# Sequential redesign of a minibinder against a dynein light chain

The target was a dynein light chain from leotiomyceta, possibly shown as a single domain; such proteins are small subunits of dynein motor complexes. The structures came from modelling, and every outcome below is a prediction drawn from them, not a measurement.

Target sequence: MADIKEADQKTEKLEAQVKSADMSEDMQQEAIEVAQEAMEKYHIEKEIAHYIKRTFDERKGATWHCIVGRNFGSFVTHETKHFIYFYLGHCAILLFKTQ

The starting binder had 80 residues. Starting sequence: GPENAISVEDNYVVVGLPESIVKKILKKFGYVNPISPRILKIKKEQLSEELEEFIKEAVEEYAKEKGIKLEVHIELLEEQ

The predicted pose of the binder on its target:
């Protein structure tokens, strides 16, 4: 029990794979957790994106942008230390802040 | 706003730039469509080298003119 691997007990949660980030580790983890919450509540990509964006605006200040899809490219300008692009399940999630 | 939270189809590149740069792109490259004042979707096959260079030059010029440092992230879809 004390040595149970996290993967054995956590397969029910979607695991993130960070593709690219310019963001503190704590904030990256928060983005992943908020995205997990969004995907538990919503199945439509636009609704998932809206939940993440609103949550980050409320917690971190405006203005955040969130794009959700399966396989898309990115060419964005962003505020330093406020950018993450990660996979969660079959979703690709781009989250970044602008002035 | 809702325009800052979008979904996107496969094989698109999301281009998110200062509004003045987006306006320059729309003027020169009529085949792109804005989602918002700052965000365009461009099909992978329509993101030509000419458009890439135009954007890079515009961002560099914008940063210089405004006296600011902009971080840029580029992740383009590659043909296998």
């Amino acid at each position: 029990m004390a040595d149970i691997k996290e993967a054995d007990q956590k397969t029910e949660k979607l695991e993130a794979q960070v593709k690219s980030a310019d963001m503190s580790e704590d904030m990256q983890q928060e983005a992943i957790e908020v995205a997990q919450e969004a995907m538990e509540k919503y199945h439509i990509e636009k609704e998932i994106a809206h939940y993440i964006k609103r949550t980050f605006d409320e917690r971190k200040g405006a203005t955040w942008h969130c794009i959700v899809g399966r396989n898309f490219g990115s060419f964005v300008t962003h505020e330093t230390k406020h950018f993450i692009y990660f996979y969660l399940g079959h979703c690709a999630i781009l989250l970044f802040k602008t002035q | 706003g809702p325009e800052n939270a979008i979904s996107v189809e496969d094989n698109y590149v999301v281009v998110g730039l200062p509004e003045s740069i987006v306006k320059k792109i729309l003027k020169k490259f009529g085949y792109v469509n804005p989602i918002s004042p700052r965000i365009l979707k461009i099909k992978k096959e329509q993101l030509s080298e000419e458009l890439e260079e135009f954007i890079k030059e515009a961002v560099e010029e914008y940063a210089k003119e405004k006296g600011i440092k902009l971080e840029v992230h580029i992740e383009l879809l590659e043909e296998q």

In its modelled pose, the binder extended the target's β-structure through backbone pairing. Binder residues I6 and V8 paired with the target's C66 and V68, Y12, V14 and G16 with its G73, F75 and T77, and E71, H73 and E75 with its H78, V76 and S74. Side chains filled in around this framework. Binder V14 lay against I67 and F72 of the target, while I55, K56, V72 and I74 gathered around its F75. At the edges, binder N4 hydrogen-bonded to H65, D10 formed a salt bridge with R70, and E75 formed one with K19. This design was the first baseline.

## 1. Trial 1: E52->K, E71->R and L77->G

The edits E52->K, E71->R and L77->G were made together, and predicted affinity fell by a large margin; the baseline was unchanged. On the binder's last strand, E71 had sat close to the like-charged D22 of the target. R71 replaced that with a salt bridge to D22 and kept the backbone pairing with H78, but lost a hydrogen bond to T80. On helix 2, K52 packed against the target's F75, which E52 had scarcely met. In the C-terminal loop, L77 had covered the target's N71, F72 and G73, and G77 held none of them steadily. Losing that apolar side chain probably hurt, although the three edits cannot be separated.

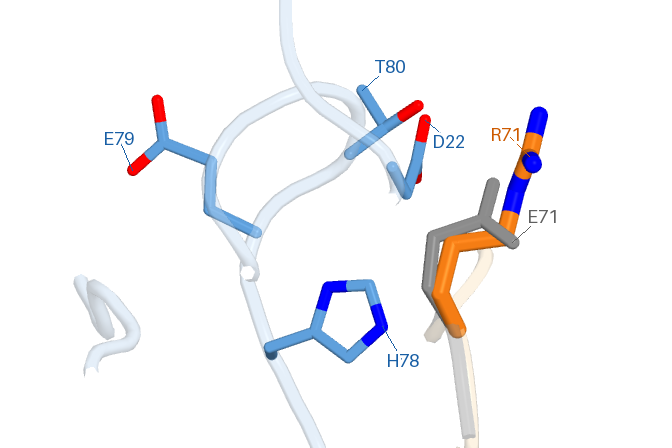
Close-up of E71->R near target residues D22, H78, E79 and T80, with the old side chain gray, the new one orange and the target's residues blue. These views use one predicted model apiece and draw its polar contacts as dashes; a bond that most other predictions lack is treated as absent in the text.

## 2. Trial 2: V13->A, V14->L and L76->N

With V13->A, V14->L and L76->N in place, the design was far inferior by the score, and the baseline stayed. Both valines sat on strand 2. A13 still met the target's G73 but no longer S74, as might be expected of a smaller side chain. L14 kept its backbone pairing with G73 and F75 and its packing on I67, yet lost F72. Residue 76 had little contact in either form. Binder H73 also lost a hydrogen bond to the target's S20. Poorer apolar coverage may have contributed, but no single edit can be held responsible.

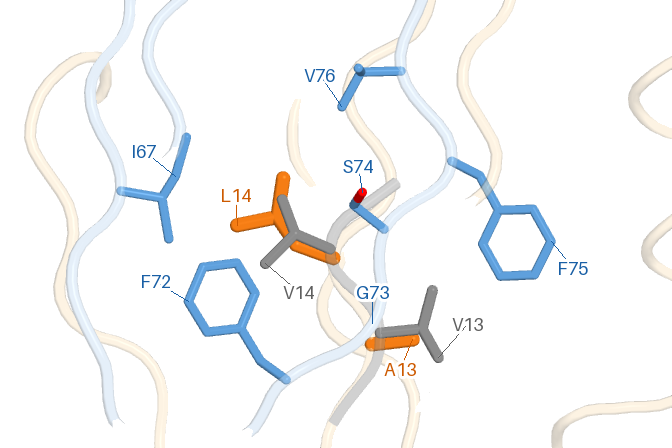
Close-up of V14->L and V13->A near target residues I67, F72, G73, S74, F75 and V76.

## 3. Trial 3: K56->L

The single edit K56->L was computed to be neutral, so the baseline was retained. Position 56 lies on helix 2, facing the target's F75, and both side chains packed against that ring. The long aliphatic part of lysine may already have supplied much of what leucine offered. Small changes elsewhere, with binder N4 reaching K53 and P18 leaving T77, brought no clear net effect.

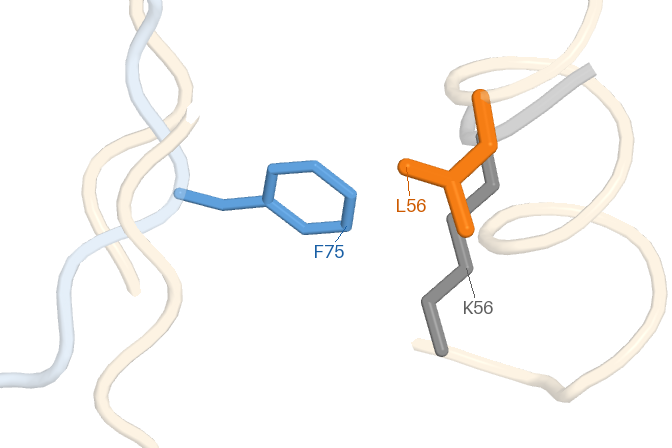
Close-up of K56->L beside target residue F75.

## 4. Trial 4: A5->V, E71->H and E75->N

The combination of A5->V, E71->H and E75->N was computed to be unfavorable, by a plain margin, and was not carried forward. V5, on strand 1, packed on the target's A49, H50 and K53 just as A5 had. H71 kept the pairing with H78 and the hydrogen bond to T80 while removing the like charge near D22. The clearest change was at position 75, where N75 kept only its backbone pairing with S74, giving up the salt bridge to K19 and the packing on K19 and Y85. A neutral asparagine cannot replace glutamate's charge, which may explain part of the loss, though the edits were tested together.

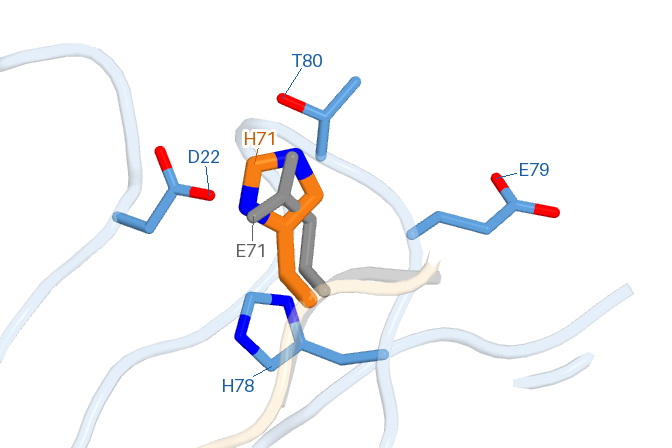
Close-up of E71->H near target residues D22, H78, E79 and T80.

## 5. Trial 5: L77->P

The edit L77->P was computed to be favorable, by a plain margin, and the design carrying P77 became the new baseline. Leucine and proline packed on the same target residues, N71, F72 and G73, in the loop and at the start of the strand. Two contacts appeared elsewhere: binder L47 against F75, and a hydrogen bond from the backbone of binder E78 to N71. Proline's rigidity may have helped hold the loop in place, but the contacts at position 77 do not themselves explain the gain.

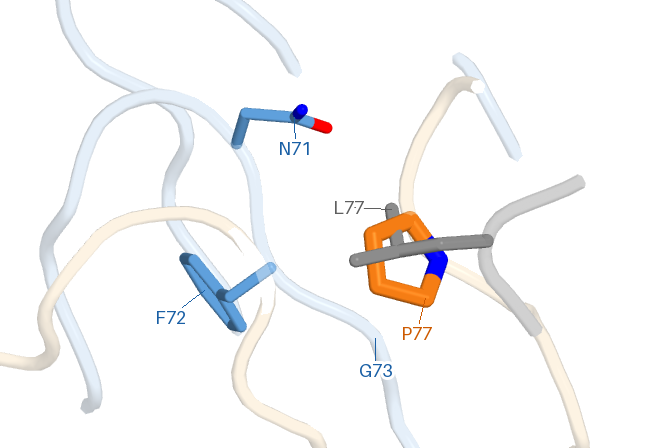
Close-up of L77->P near target residues N71, F72 and G73.

## 6. Trial 6: N4->L, S7->F and P77->S

Changing N4->L, S7->F and P77->S together gave a large predicted loss, leaving the baseline as it was. N4 had packed on the target's K53 and H65 and hydrogen-bonded to H65; L4 retained only the backbone pairing with C66. F7 exchanged K46 for G69 while still touching E45. S77 lost steady contact with N71, F72 and G73. Backbone pairing also weakened, since binder I6 no longer paired with C66 nor N11 with N71. Leucine cannot form asparagine's polar side-chain contacts, a likely part of the cost, but the shares of the three edits remain unknown.

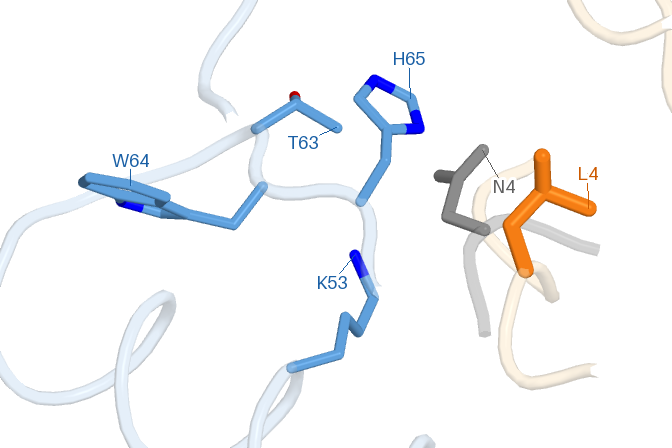
Close-up of N4->L near target residues K53, T63, W64 and H65.

## 7. Trial 7: V59->T

For V59->T alone, predicted affinity fell plainly, and the baseline held. V59, on helix 2, had packed on the target's T77, whereas T59 made only slight contact there. Binder L47 also came away from F75. Threonine is close to valine in size but more polar, so a loss of apolar packing is a reasonable inference.

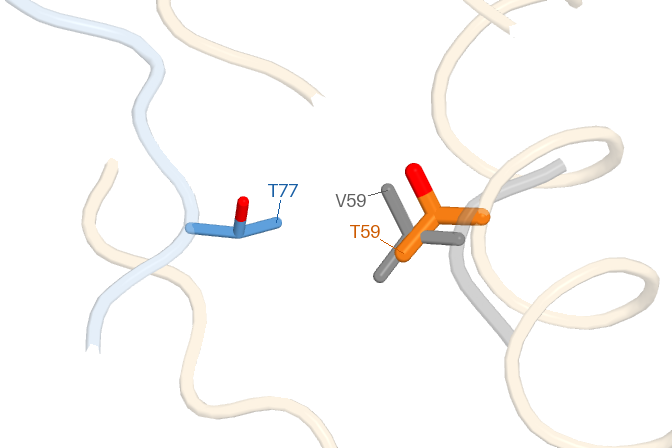
Close-up of V59->T beside target residue T77.

## 8. Trial 8: V14->Y

The edit V14->Y proved far inferior by the score and was set aside. Y14 still packed on the target's I67 and F72 and still paired with G73 and F75. The damage appeared on the neighboring segment: binder N4 lost its hydrogen bond to H65, and both N4 and I6 lost their backbone pairing with C66. Tyrosine is much larger than valine, and its bulk may have disturbed that edge.

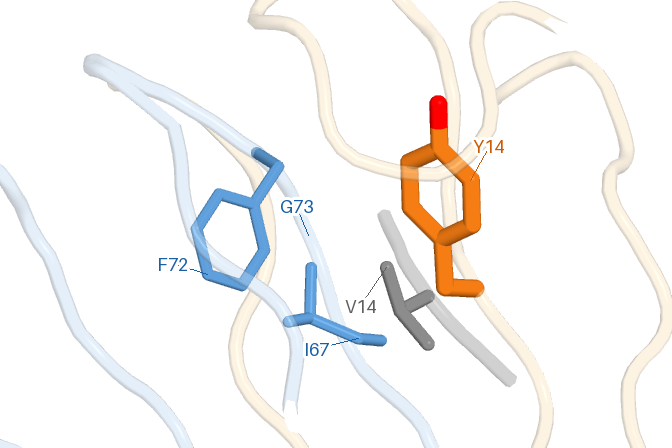
Close-up of V14->Y near target residues I67, F72 and G73.

## 9. Trial 9: E71->K

Replacing E71->K left predicted affinity about level, and the baseline was kept. K71 formed a salt bridge with the target's D22, where E71 had presented a like charge, and it preserved the pairing with H78 and the packing on H78 and T80. The hydrogen bond to T80 disappeared. The better charge match may have been offset by that lost bond.

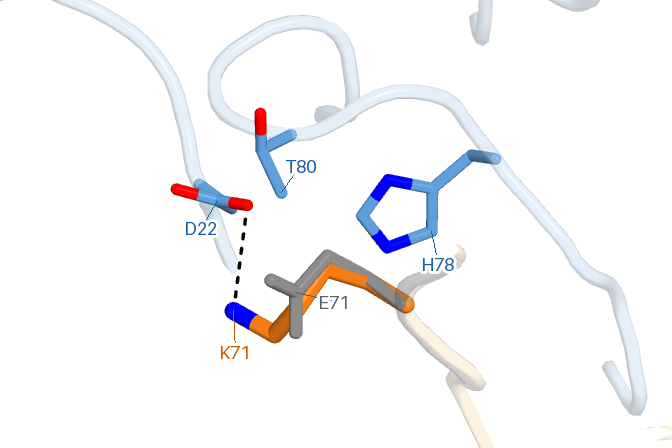
Close-up of E71->K near target residues D22, H78 and T80.

## 10. Trial 10: V59->A

The edit V59->A brought a plain predicted loss, and the baseline again stood. A59 met the target's T77 only lightly, where V59 had packed firmly. Alanine's smaller side chain probably left that contact underfilled. Threonine had weakened the same contact despite its similar size, so both size and apolar character seemed to matter here.

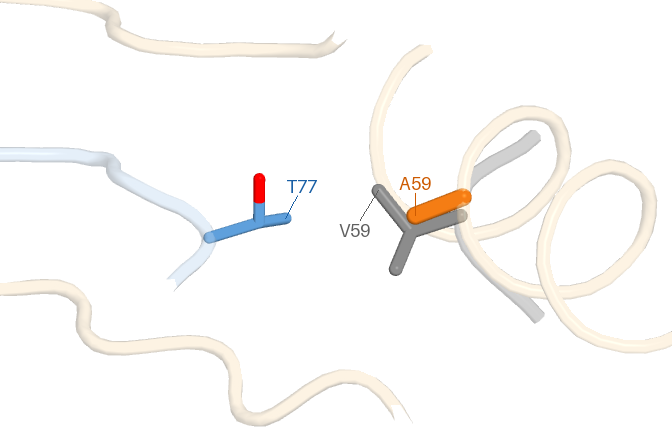
Close-up of V59->A beside target residue T77.

## 11. Trial 11: N4->T, D10->H and I55->Y

Together, N4->T, D10->H and I55->Y were computed to be strongly unfavorable; none was carried forward. T4 hydrogen-bonded to the target's K53 rather than H65, though it still packed on H65 and paired with C66. H10 moved to N71 and lost the salt bridge that D10 had made with R70. Y55, on helix 2, gained contacts, packing on F75 and T77 and hydrogen-bonding to the backbone of V76 and T77. Those additions did not rescue the design. The loss of aspartate's negative charge opposite R70 is one plausible cause among several.

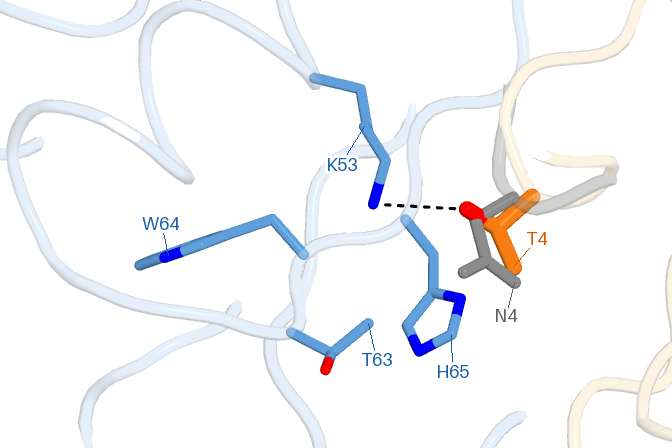
Close-up of N4->T near target residues K53, T63, W64 and H65.

## 12. Trial 12: V14->I, H73->K and P77->G

The set V14->I, H73->K and P77->G gave a large predicted loss, and the baseline did not move. I14 reproduced V14's contacts with I67, F72, G73 and F75, and K73 likewise kept H73's pairing with V76 and packing on F83. G77, by contrast, only grazed the loop that P77 had packed against. Binder E75 also lost its salt bridge to K19, and E71 its hydrogen bond to T80. Glycine's missing side chain offers a partial explanation, but the trial does not isolate it.

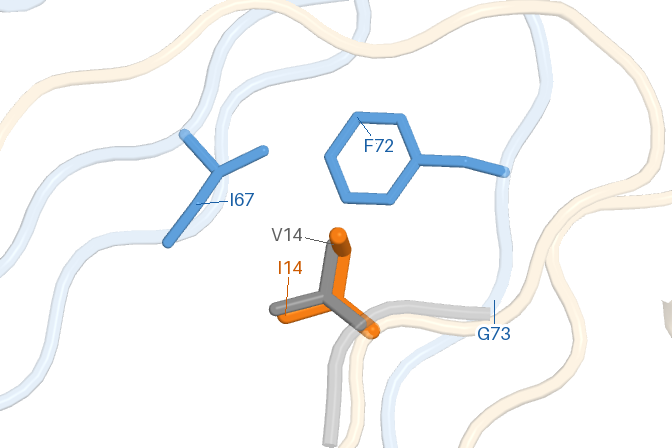
Close-up of V14->I near target residues I67, F72 and G73.

## 13. Trial 13: R38->T, E75->L and P77->L

With R38->T, E75->L and P77->L, the design was plainly inferior by the score, so the baseline remained. T38 lost R38's packing on the target's T98. L75 still lay against K19 and Y85 and paired with S74, but could not form the salt bridge to K19. L77 restored the starting residue, keeping N71 and F72 but not G73, and the backbone hydrogen bond from binder E78 to N71 vanished. Trial 5 had already favored proline over leucine at position 77, so this reversal probably contributed; the other two shares are unresolved.

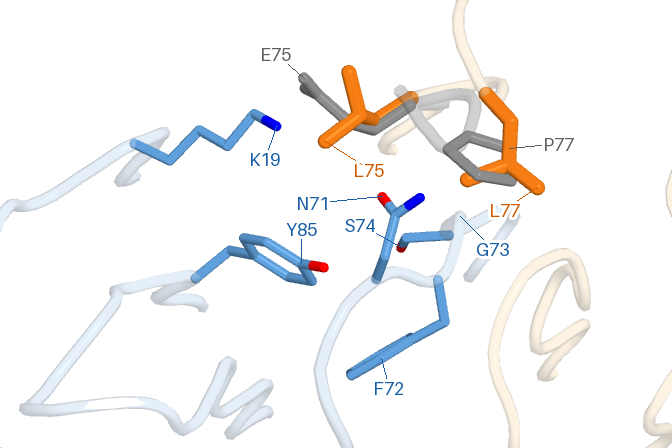
Close-up of E75->L and P77->L near target residues K19, N71, F72, G73, S74 and Y85.

## 14. Trial 14: E78->M

The edit E78->M made no clear difference to predicted affinity, and the baseline was left in place. The backbone of residue 78 hydrogen-bonded to the target's N71 in both forms, and M78 added side-chain packing on N71. That extra contact, against a polar residue, was apparently worth little.

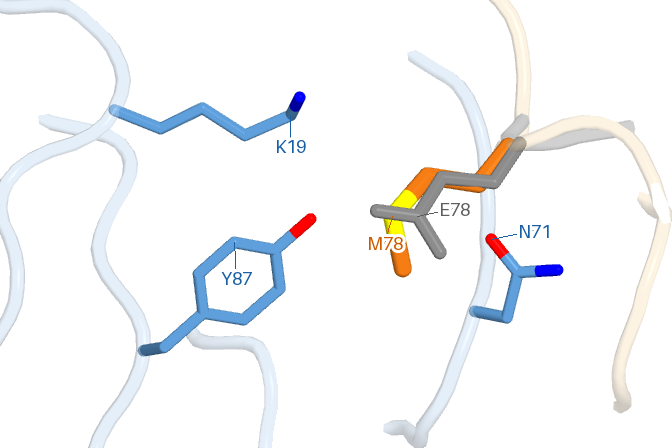
Close-up of E78->M near target residues K19, N71 and Y87.

## 15. Trial 15: E71->H

On its own, E71->H was computed to be neutral, and E71 stayed in the baseline. H71 kept the pairing with H78, the packing on H78 and T80, and the hydrogen bond to T80, while the like charge near D22 was gone. That repulsion may therefore have been weak. The result also suggests that H71 was not the main cause of the loss in trial 4, though that test had L77 in the background.

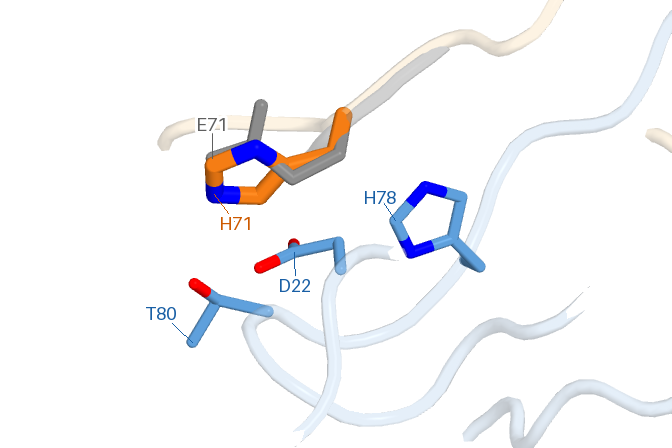
Close-up of E71->H near target residues D22, H78 and T80.

## 16. Trial 16: E52->K, I55->A and V72->Y

The joint edits E52->K, I55->A and V72->Y brought a plain predicted gain, and all three entered the new baseline. K52 touched the target's F75 less than E52 had, and A55 still packed on it. On the last strand, Y72 covered both F75 and T77, where V72 had reached only F75. Binder L17 newly packed on F75, V76 and T77, while V14 lost F72 and L47 lost F75. Tyrosine's larger aromatic surface may have helped, but the trial does not separate it from the other two edits.

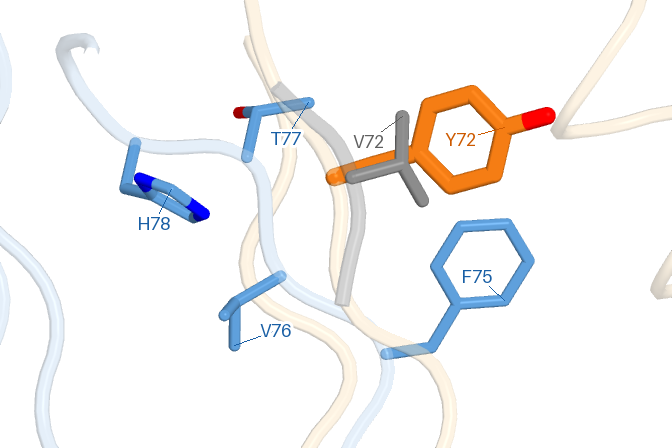
Close-up of V72->Y near target residues F75, V76, T77 and H78.

## The final design

The last baseline was the best design overall, and was predicted to be better than the start. It carried L77->P, E52->K, I55->A and V72->Y. Its modelled interface kept the backbone pairing along both edges. Binder E78 now formed a salt bridge with the target's K19, a contact that E75 had made at the start.

Final sequence: GPENAISVEDNYVVVGLPESIVKKILKKFGYVNPISPRILKIKKEQLSEELKEFAKEAVEEYAKEKGIKLEYHIELPEEQ

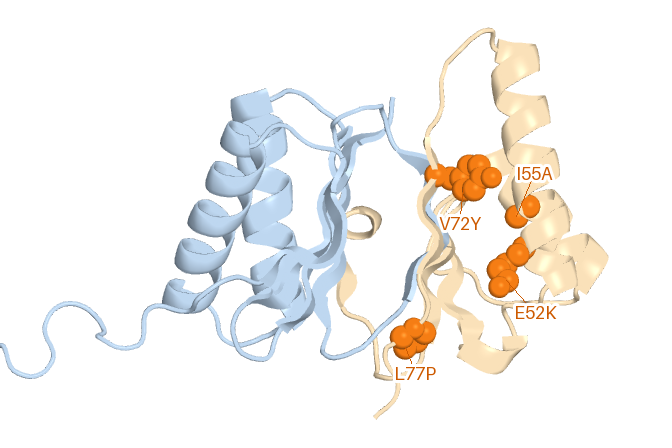
The whole final complex, with the target pale blue, the binder pale orange and the side chains that differ from the start shown as orange spheres.

## What this target wants from a binder

The predictions favored a binder that pairs its strands with the target's C66 to V68 and S74 to H78, then covers F75 and T77 with apolar or aromatic side chains. Position 59 called for valine: threonine and alanine each lost when tested alone. Position 14 also favored valine. Tyrosine there was strongly unfavorable by itself, while leucine and isoleucine appeared only in losing combinations. At position 72, tyrosine looked promising for reaching F75 and T77 together, but its gain was shared with K52 and A55.

Position 77 favored proline against N71, F72 and G73. It surpassed leucine in a direct test, and glycine and serine occurred only in sets that lost heavily. Asparagine at position 4, near H65, and aspartate at position 10, opposite R70, were worth keeping, although their replacements were never tested alone. A negative charge near K19 also seemed useful, from position 75 or 78, but the evidence is indirect, since E78->M cost nothing while E75 still held K19.

Positions 56, 71 and 78 were more forgiving: leucine at 56, lysine or histidine at 71, and methionine at 78 changed little. The predictions advise against bulk at position 14, polar or undersized side chains at 59, and loss of the side chain at 77. They also caution that added contacts, such as those of Y55, do not guarantee a better design.